The target was the ubiquitin-like modifier HUB1 from Saccharomycetales.

Target sequence: MIEVLVSDRMGQRVIVKCLPEDTVHDFKQVLAAQLKMDVSKISVSRGKNVLRDHITLDDYEIHNGTNLELYYL

Starting nanobody, numbered sequentially along the chain: QVQLQESGGGLVQAGGSLRLSCAASGYIYRIFATGWYRQAPGKEREFVAAIYSDGDILYADSVKGRFTISRDNAKNTVYLQMNSLKPEDTAVYYCAALVRLPVYRLYWGQGTQVTVSS

The predicted pose of the binder on its target:
């Protein structure tokens, strides 16, 4: 289990408890549900790079305590 | 650990109605949210509606005012009432449950076909 920190531009922060083998697709579904939002209305980035759905968190080298950026579409 | 059984799909004329059911069984005490997604051929699976354990409800913009999600806690069943159906609503509809364990896990049902003829 890892904890990934997701922040928006307003400074709101959400912690997602997940597994390194989760895909970005699965991670975004969980995140959207925690936010009570339609997943099609969010995007997750690391720096300038929007994360692609089929790649795992581990393949992106996302580890416990990694910060990701949330953008509202 | 959580099993979801959808039912209620079928063929219906445009403008008609269907009611989908999603019965949950197994380790259901940690369900945080139950919702509906749909996937049309050649398209990505898209969110339709969700009902949260605290009673909050969310709809996709494309279904607001036409679809109603509800829950019967005695039967551990979530319903999707679909009114004013359009051919664009044709898809396989999936029930999904978000279970809060040490991590969140998303469990999926098998899907039920909804076909709306013009």
């Amino acid at each position: 289990m890892i904890e990934v920190l997701v922040s928006d531009r307003m400074g709101q922060r959400v912690i997602v408890k997940c597994l390194p083998e989760d895909t970005v697709h699965d991670f975004k579904q969980v995140l959207a549900a925690q936010l009570k939002m339609d997943v099609s209305k969010i995007s997750v980035s690391r720096g300038k790079n929007v994360l692609r759905d089929h790649i795992t968190l581990d393949d992106y080298e996302i580890h416990n305590g990694t910060n990701l950026e949330l953008y509202y579409l | 650990q959580v099993q979801l059984q959808e039912s209620g799909g079928g063929l219906v004329q445009a403008g008609g109605s269907l009611r989908l059911s999603c019965a949950a069984s197994g380790y259901i005490y940690r369900i945080f949210a139950t919702g509906w997604y749909r996937q049309a051929p050649g398209k990505e699976r898209e969110f339709v509606a969700a009902i949260y354990s605290d009673g909050d409800i969310l709809y996709a913009d494309s279904v607001k005012g036409r679809f109603t999600i509800s829950r019967d806690n005695a039967k551990n069943t979530v319903y999707l009432q679909m009114n004013s159906l359009k051919p664009e609503d044709t898809a396989v509809y999936y029930c999904a449950a978000l279970v809060r364990l040490p991590v969140y896990r998303l469990y999926w049902g098998q899907g039920t076909q909804v076909t709306v003829s013009s």

All structures and binding effects here were predicted from computer models, not measured.

The first candidate combined D54N and D56M in CDR2, where both aspartates formed salt bridges with the target's K36. The variant was predicted to bind far worse than the starting design, which remained the baseline. It could not be placed reliably on the target. The likely cause was the loss of both negative charges around the lysine.

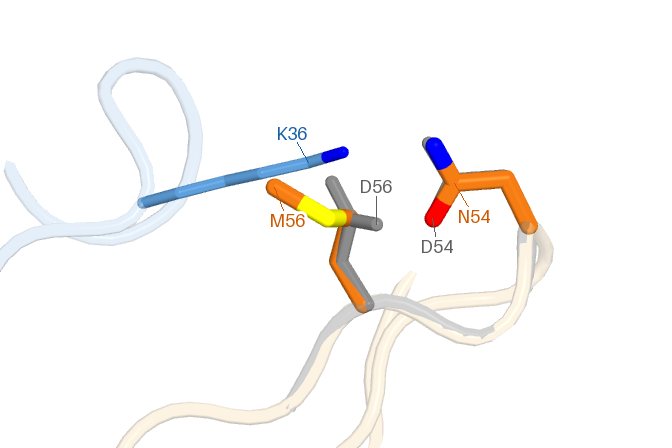
D54N and D56M laid onto the earlier pose near target K36, with old side chains gray, new ones orange and target residues blue. Here and below, any dashes link polar atoms that lie close in one sampled model; some don't hold up in repeat predictions, and the text doesn't count them.

Next came L98R, at a CDR3 leucine that rested against V30 and A33 on the target's helix. This variant was expected to bind far more weakly than the baseline and was dropped. No dependable complex emerged, but a long, charged side chain probably suited that small nonpolar patch poorly.

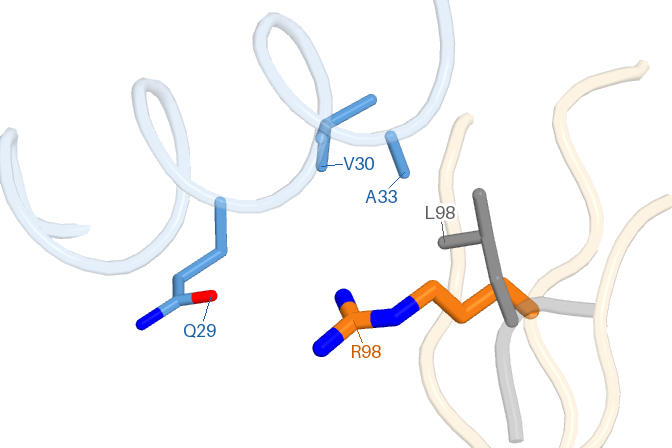
L98R beside target Q29, V30 and A33.

L58I and L106F changed two leucines, in CDR2 and CDR3, which touched target M37 and Q29 respectively. The binder gained predicted affinity, and this became the baseline. I58 reached target K36 as well as M37, while F106 covered Q29, V30 and A33. Elsewhere, binder Y52 picked up target A33, and V103 lost K17. Broader coverage of the helix by the aromatic ring was a plausible explanation, though neither replacement was tested alone.

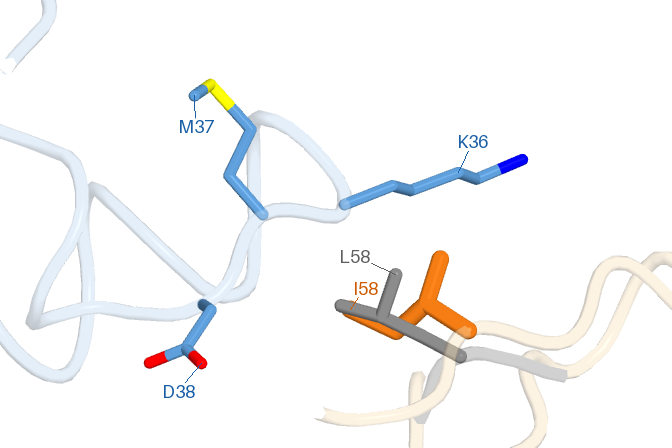
L58I beside target K36, M37 and D38.

V103E altered a CDR3 valine lying against target M1, C18 and L19. It was computed to be neither stronger nor weaker than the baseline, so valine stayed. The glutamate retained C18 and L19 but lost M1. Its methylene groups may have supplied enough packing to stand in for valine.

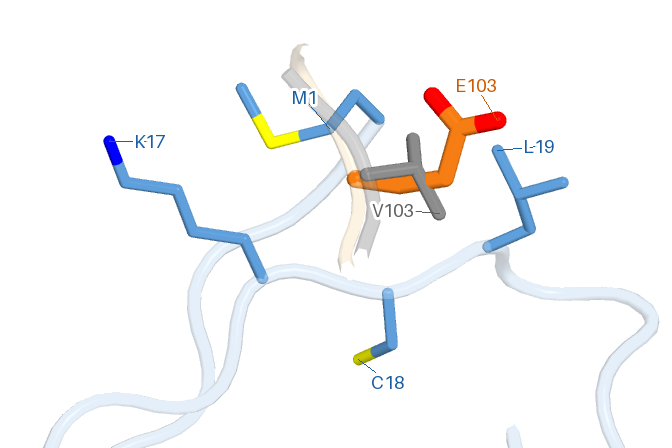
V103E with target M1, K17, C18 and L19.

The neighbouring CDR3 proline only grazed target M1 and K17. With P102E swapped in, the nanobody ended up a stronger predicted binder, and the replacement was kept. E102 settled against target M1. That closer contact may have helped, as might a negative charge near K17, although no salt bridge appeared.

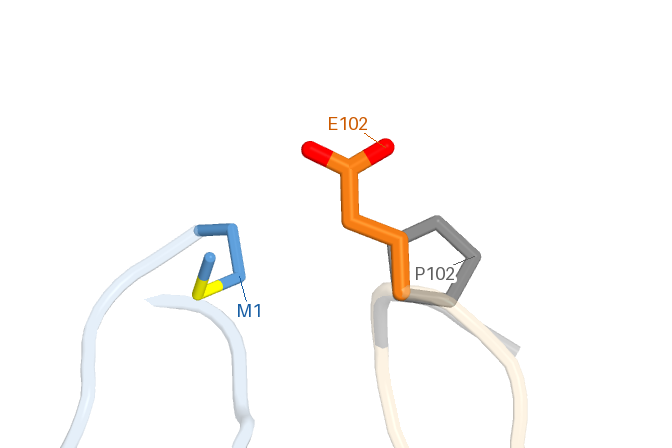
P102E next to target M1.

D54F replaced one of the two aspartates paired with target K36. The variant was predicted to bind far worse, leaving the baseline unchanged. Its position on the target was uncertain. Since D56 was still present, one aspartate apparently could not compensate for the lost salt bridge, the added bulk, or both.

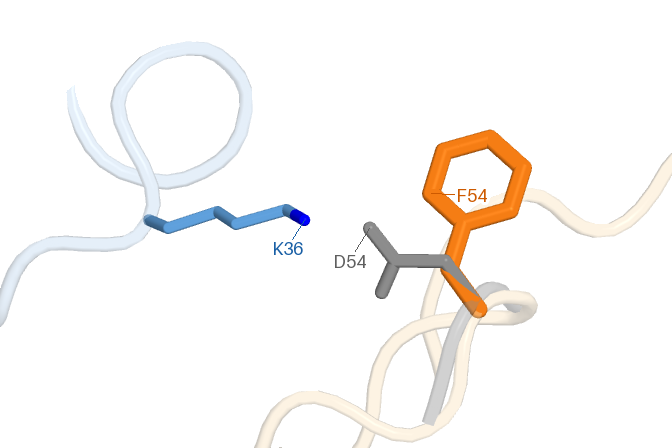
D54F laid onto the earlier design's pose beside target K36.

The next candidate paired I58L with L101G. I58 had contacted target K36 and M37, while L101 in CDR3 only brushed K17. The variant was expected to bind more tightly and was carried forward. The restored L58 touched only M37, and G101 had no persistent contact. Binder F32 gained target Q34, while Y52 lost its packing and backbone hydrogen bond to A33. These contacts did not readily explain the gain, though glycine might have eased the loop's conformation.

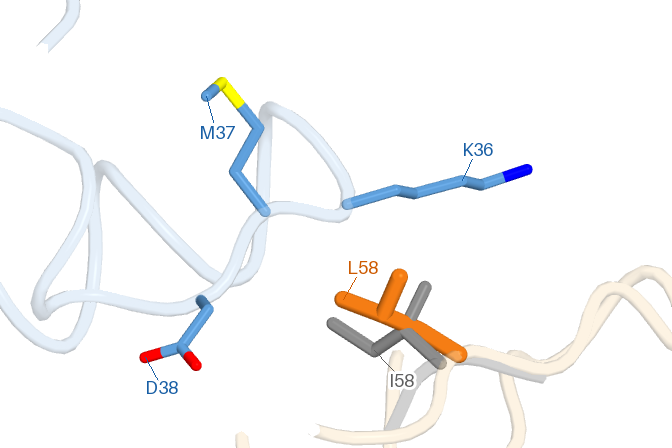
I58L beside target K36, M37 and D38.

R100E reversed the charge of a CDR3 residue with no lasting target contact. The binder lost predicted affinity, so the baseline stood. E100 made no lasting contact either, but L98 came away from target V30 and A33, and Y104 from V16, while V103 gained K17. This suggested an indirect effect on how the loop sat in this background.

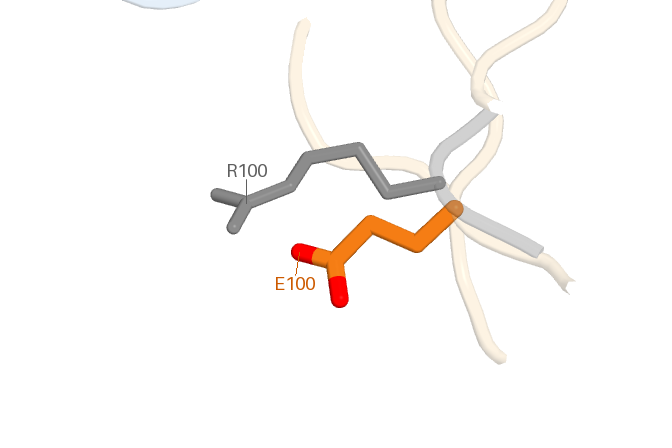
R100E, with no target residue near enough to draw.

S53D and L98Y changed a CDR2 serine with no stable contact and the leucine on target V30 and A33. The candidate was modelled as about as strong a binder as the baseline and was not adopted. The new aspartate found no partner, while Y98 lay against target A33 and Q34 and hydrogen-bonded to Q34. Binder Y52 regained its bond to the A33 backbone and W108 reached Q29, but binder F32 lost target Q34, and binder E44 approached the target's similarly charged D53. These changes may have cancelled out.

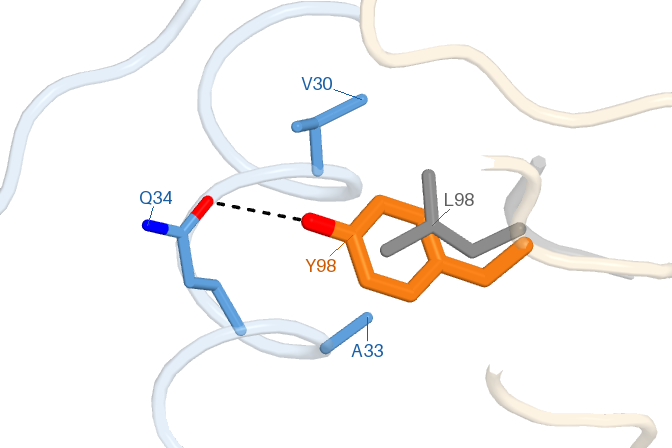
L98Y with target V30, A33 and Q34.

Another candidate combined D56Q and F106Y. D56 had both packed against target K36 and formed a salt bridge with it, while F106 covered target Q29, V30 and A33. The nanobody ended up a weaker predicted binder, and neither replacement was kept. Q56 still lay along K36 but lacked the salt bridge, and Y106 retained all its partners. The missing charge was the likelier cause, though a cost from the added hydroxyl could not be excluded.

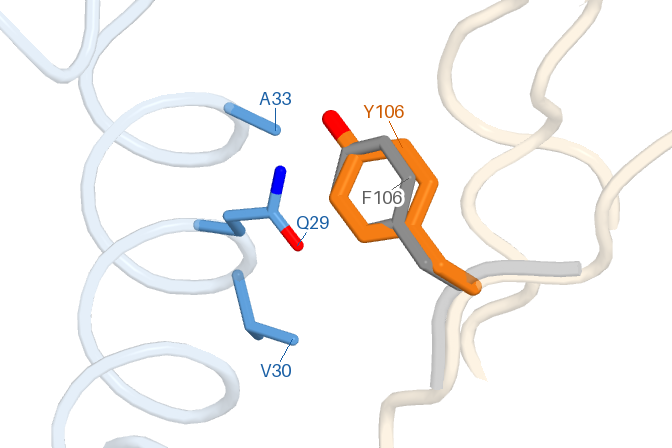
F106Y beside target Q29, V30 and A33.

Y29D, L98Y and R100E were then tried together. Of the old residues, only L98 consistently touched the target, at V30 and A33; Y29 in CDR1 and R100 did not. The variant was predicted to bind better, giving a new baseline. Y98 held both V30 and A33, E100 grazed Q34, and binder D29 had no regular partner. Again binder W108 gained target Q29, binder F32 lost Q34, and binder E44 neared target D53. Because R100E alone had hurt and L98Y with S53D had been neutral, the benefit could have come from Y29D or from the combination.

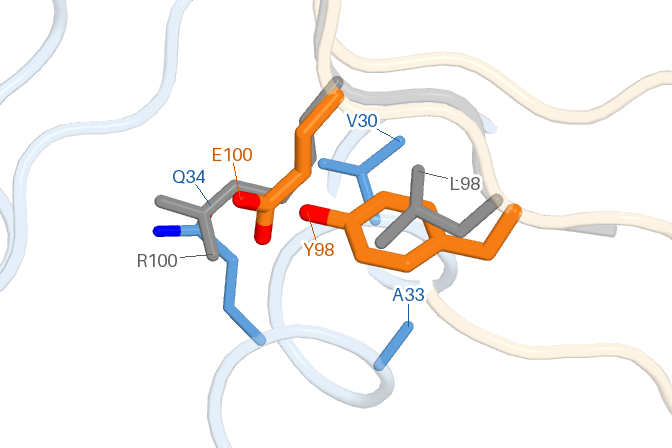
L98Y and R100E with target V30, A33 and Q34.

F32Y, Y98D and E102R followed. F32 in CDR1 now had no regular contact, Y98 rested on target V30 and A33, and E102 only brushed target M1 and K17. This candidate was expected to bind far more weakly than the baseline and was discarded. Binder Y32 skimmed target A33, Q34 and K36, D98 scarcely reached A33, and R102 found no lasting partner. V103 left target M1 and C18, while Y104 gained M1 and L19 and R105 formed a salt bridge with target D22. As with L98R, a charge facing the nonpolar patch was a reasonable suspect, but the other replacements could also have shifted the loop.

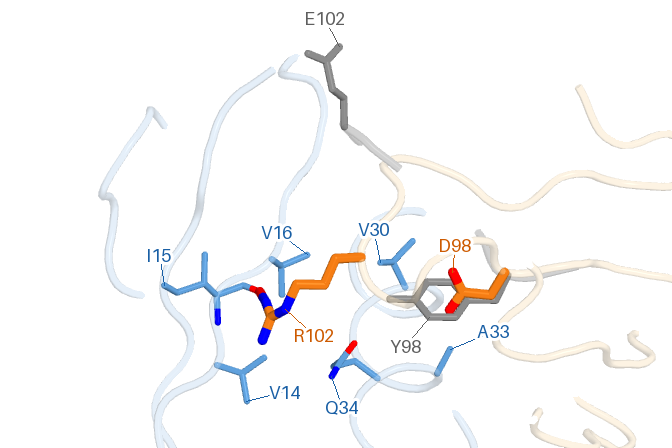
Y98D and E102R with target V14, I15, V16, V30, A33 and Q34.

The next candidate carried S53D, Y98L and Y104F. Binder S53 had no stable contact, and Y98 covered target V30 and A33. Y104 in CDR3 spanned the target's strand (V16, K17) and helix (V30, Q34), with a hydrogen bond between its backbone and that of K17. Predicted affinity fell sharply, so the baseline stayed. The new aspartate was unpaired, L98 only grazed its patch, and F104 kept the helix but lost the strand. F106 also left target A33, while V103 gained K17. Losing the strand contacts at 104 may have mattered, but no single replacement could be blamed.

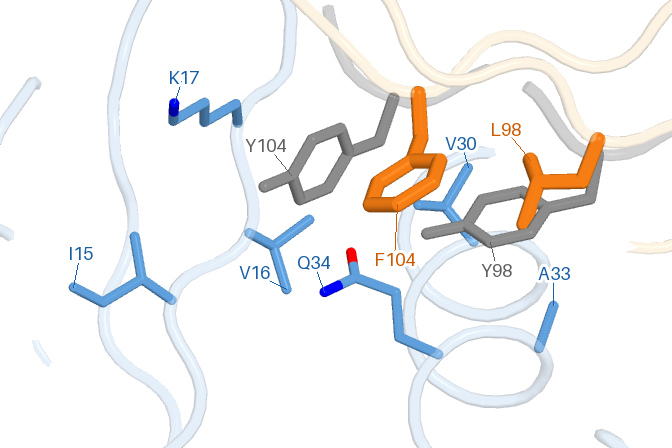
Y104F and Y98L with target I15, V16, K17, V30, A33 and Q34.

Y98L was then paired with Y104E, again replacing the tyrosine on target V30 and A33 and the one spanning strand and helix. The variant was computed to be the weaker binder and was set aside. L98 held V30 and A33. E104 kept its packing and backbone bond with target K17 and added another hydrogen bond to that backbone, and G101 also bonded to K17. However, E104 no longer reached V16, V30 or Q34, and the new bonds probably could not repay that lost packing.

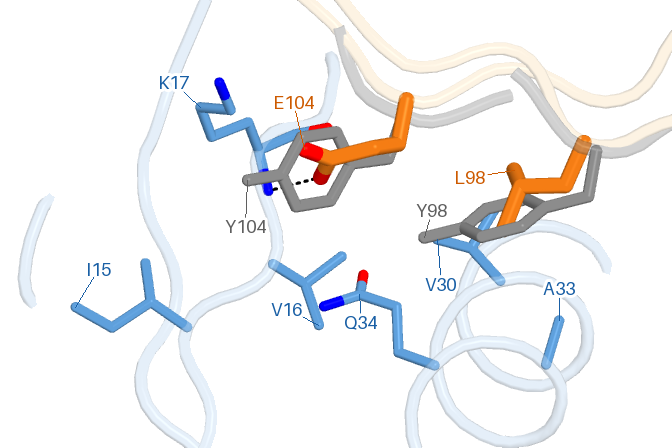
Y104E and Y98L with target I15, V16, K17, V30, A33 and Q34.

S53D and L58I changed the unengaged CDR2 serine and the leucine on target M37. The nanobody ended up with about the same predicted binding as the baseline, which was retained. The aspartate again made no lasting contact, and I58 lay against target K36 instead of M37. This looked like an even trade between similar nonpolar side chains.

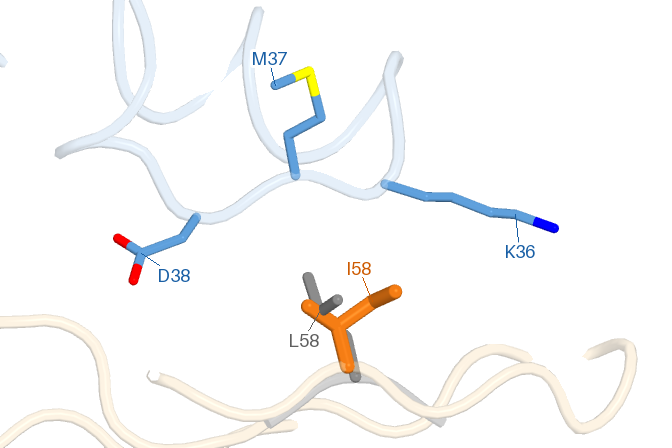
L58I beside target K36, M37 and D38.

V103E and Y104H replaced the valine on target M1, C18 and L19 and the tyrosine on target V16, K17, V30 and Q34. The variant was predicted to bind far worse than the baseline and was dropped. E103 only grazed M1, and H104 touched K17 alone, without the backbone bond, although Y98 gained target Q34. Since V103E had been tolerated in an earlier background, the smaller, more polar ring at 104 was the likelier cause.

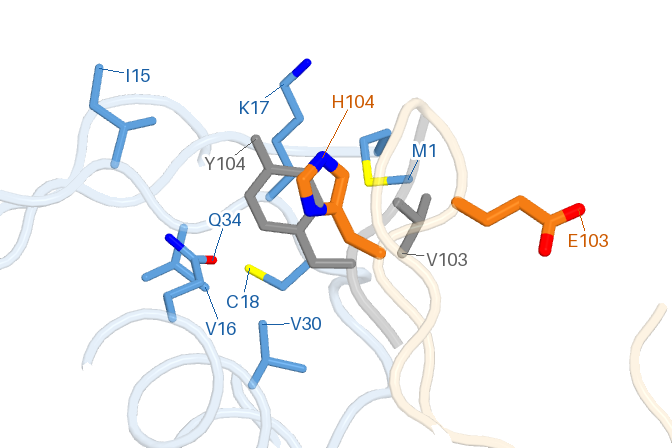
Y104H and V103E with target M1, I15, V16, K17, C18, V30 and Q34.

The best design overall carried Y29D, L98Y, R100E, L101G, P102E and L106F. It was predicted to bind far better than the starting nanobody, with a confidently modelled interface.

Final sequence: QVQLQESGGGLVQAGGSLRLSCAASGYIDRIFATGWYRQAPGKEREFVAAIYSDGDILYADSVKGRFTISRDNAKNTVYLQMNSLKPEDTAVYYCAAYVEGEVYRFYWGQGTQVTVSS

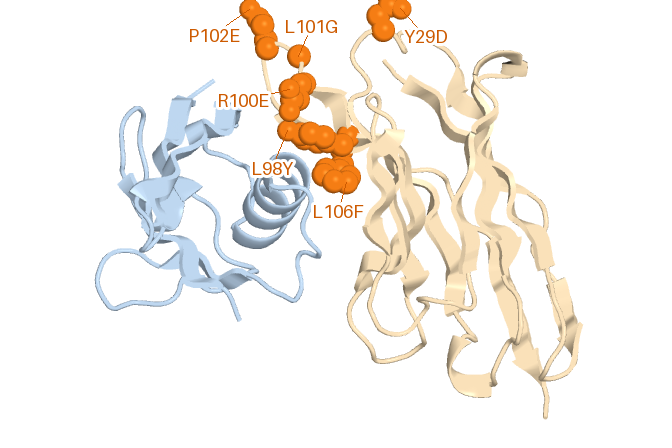
The final complex, with the target pale blue, the binder pale orange and side chains that differ from the start as orange spheres.

The predictions favored aspartates at binder positions 54 and 56, both paired with target K36, and either leucine or isoleucine at 58. Binder Y52 also lay against K36, while framework F47 and D61 met target D38 and K41, though these three were never varied. Against the helix at target Q29, V30 and A33, the models preferred leucine or tyrosine at 98 and phenylalanine at 106. They favored tyrosine at 104 to bridge helix and strand, with valine at 103 covering target M1, C18 and L19. Glutamate beat proline at 102, whereas binder D29, E100 and G101 were supported only in combinations. The changes to avoid, by these predictions, were removing either charge around K36, putting a charge at 98, and giving up the reach of Y104.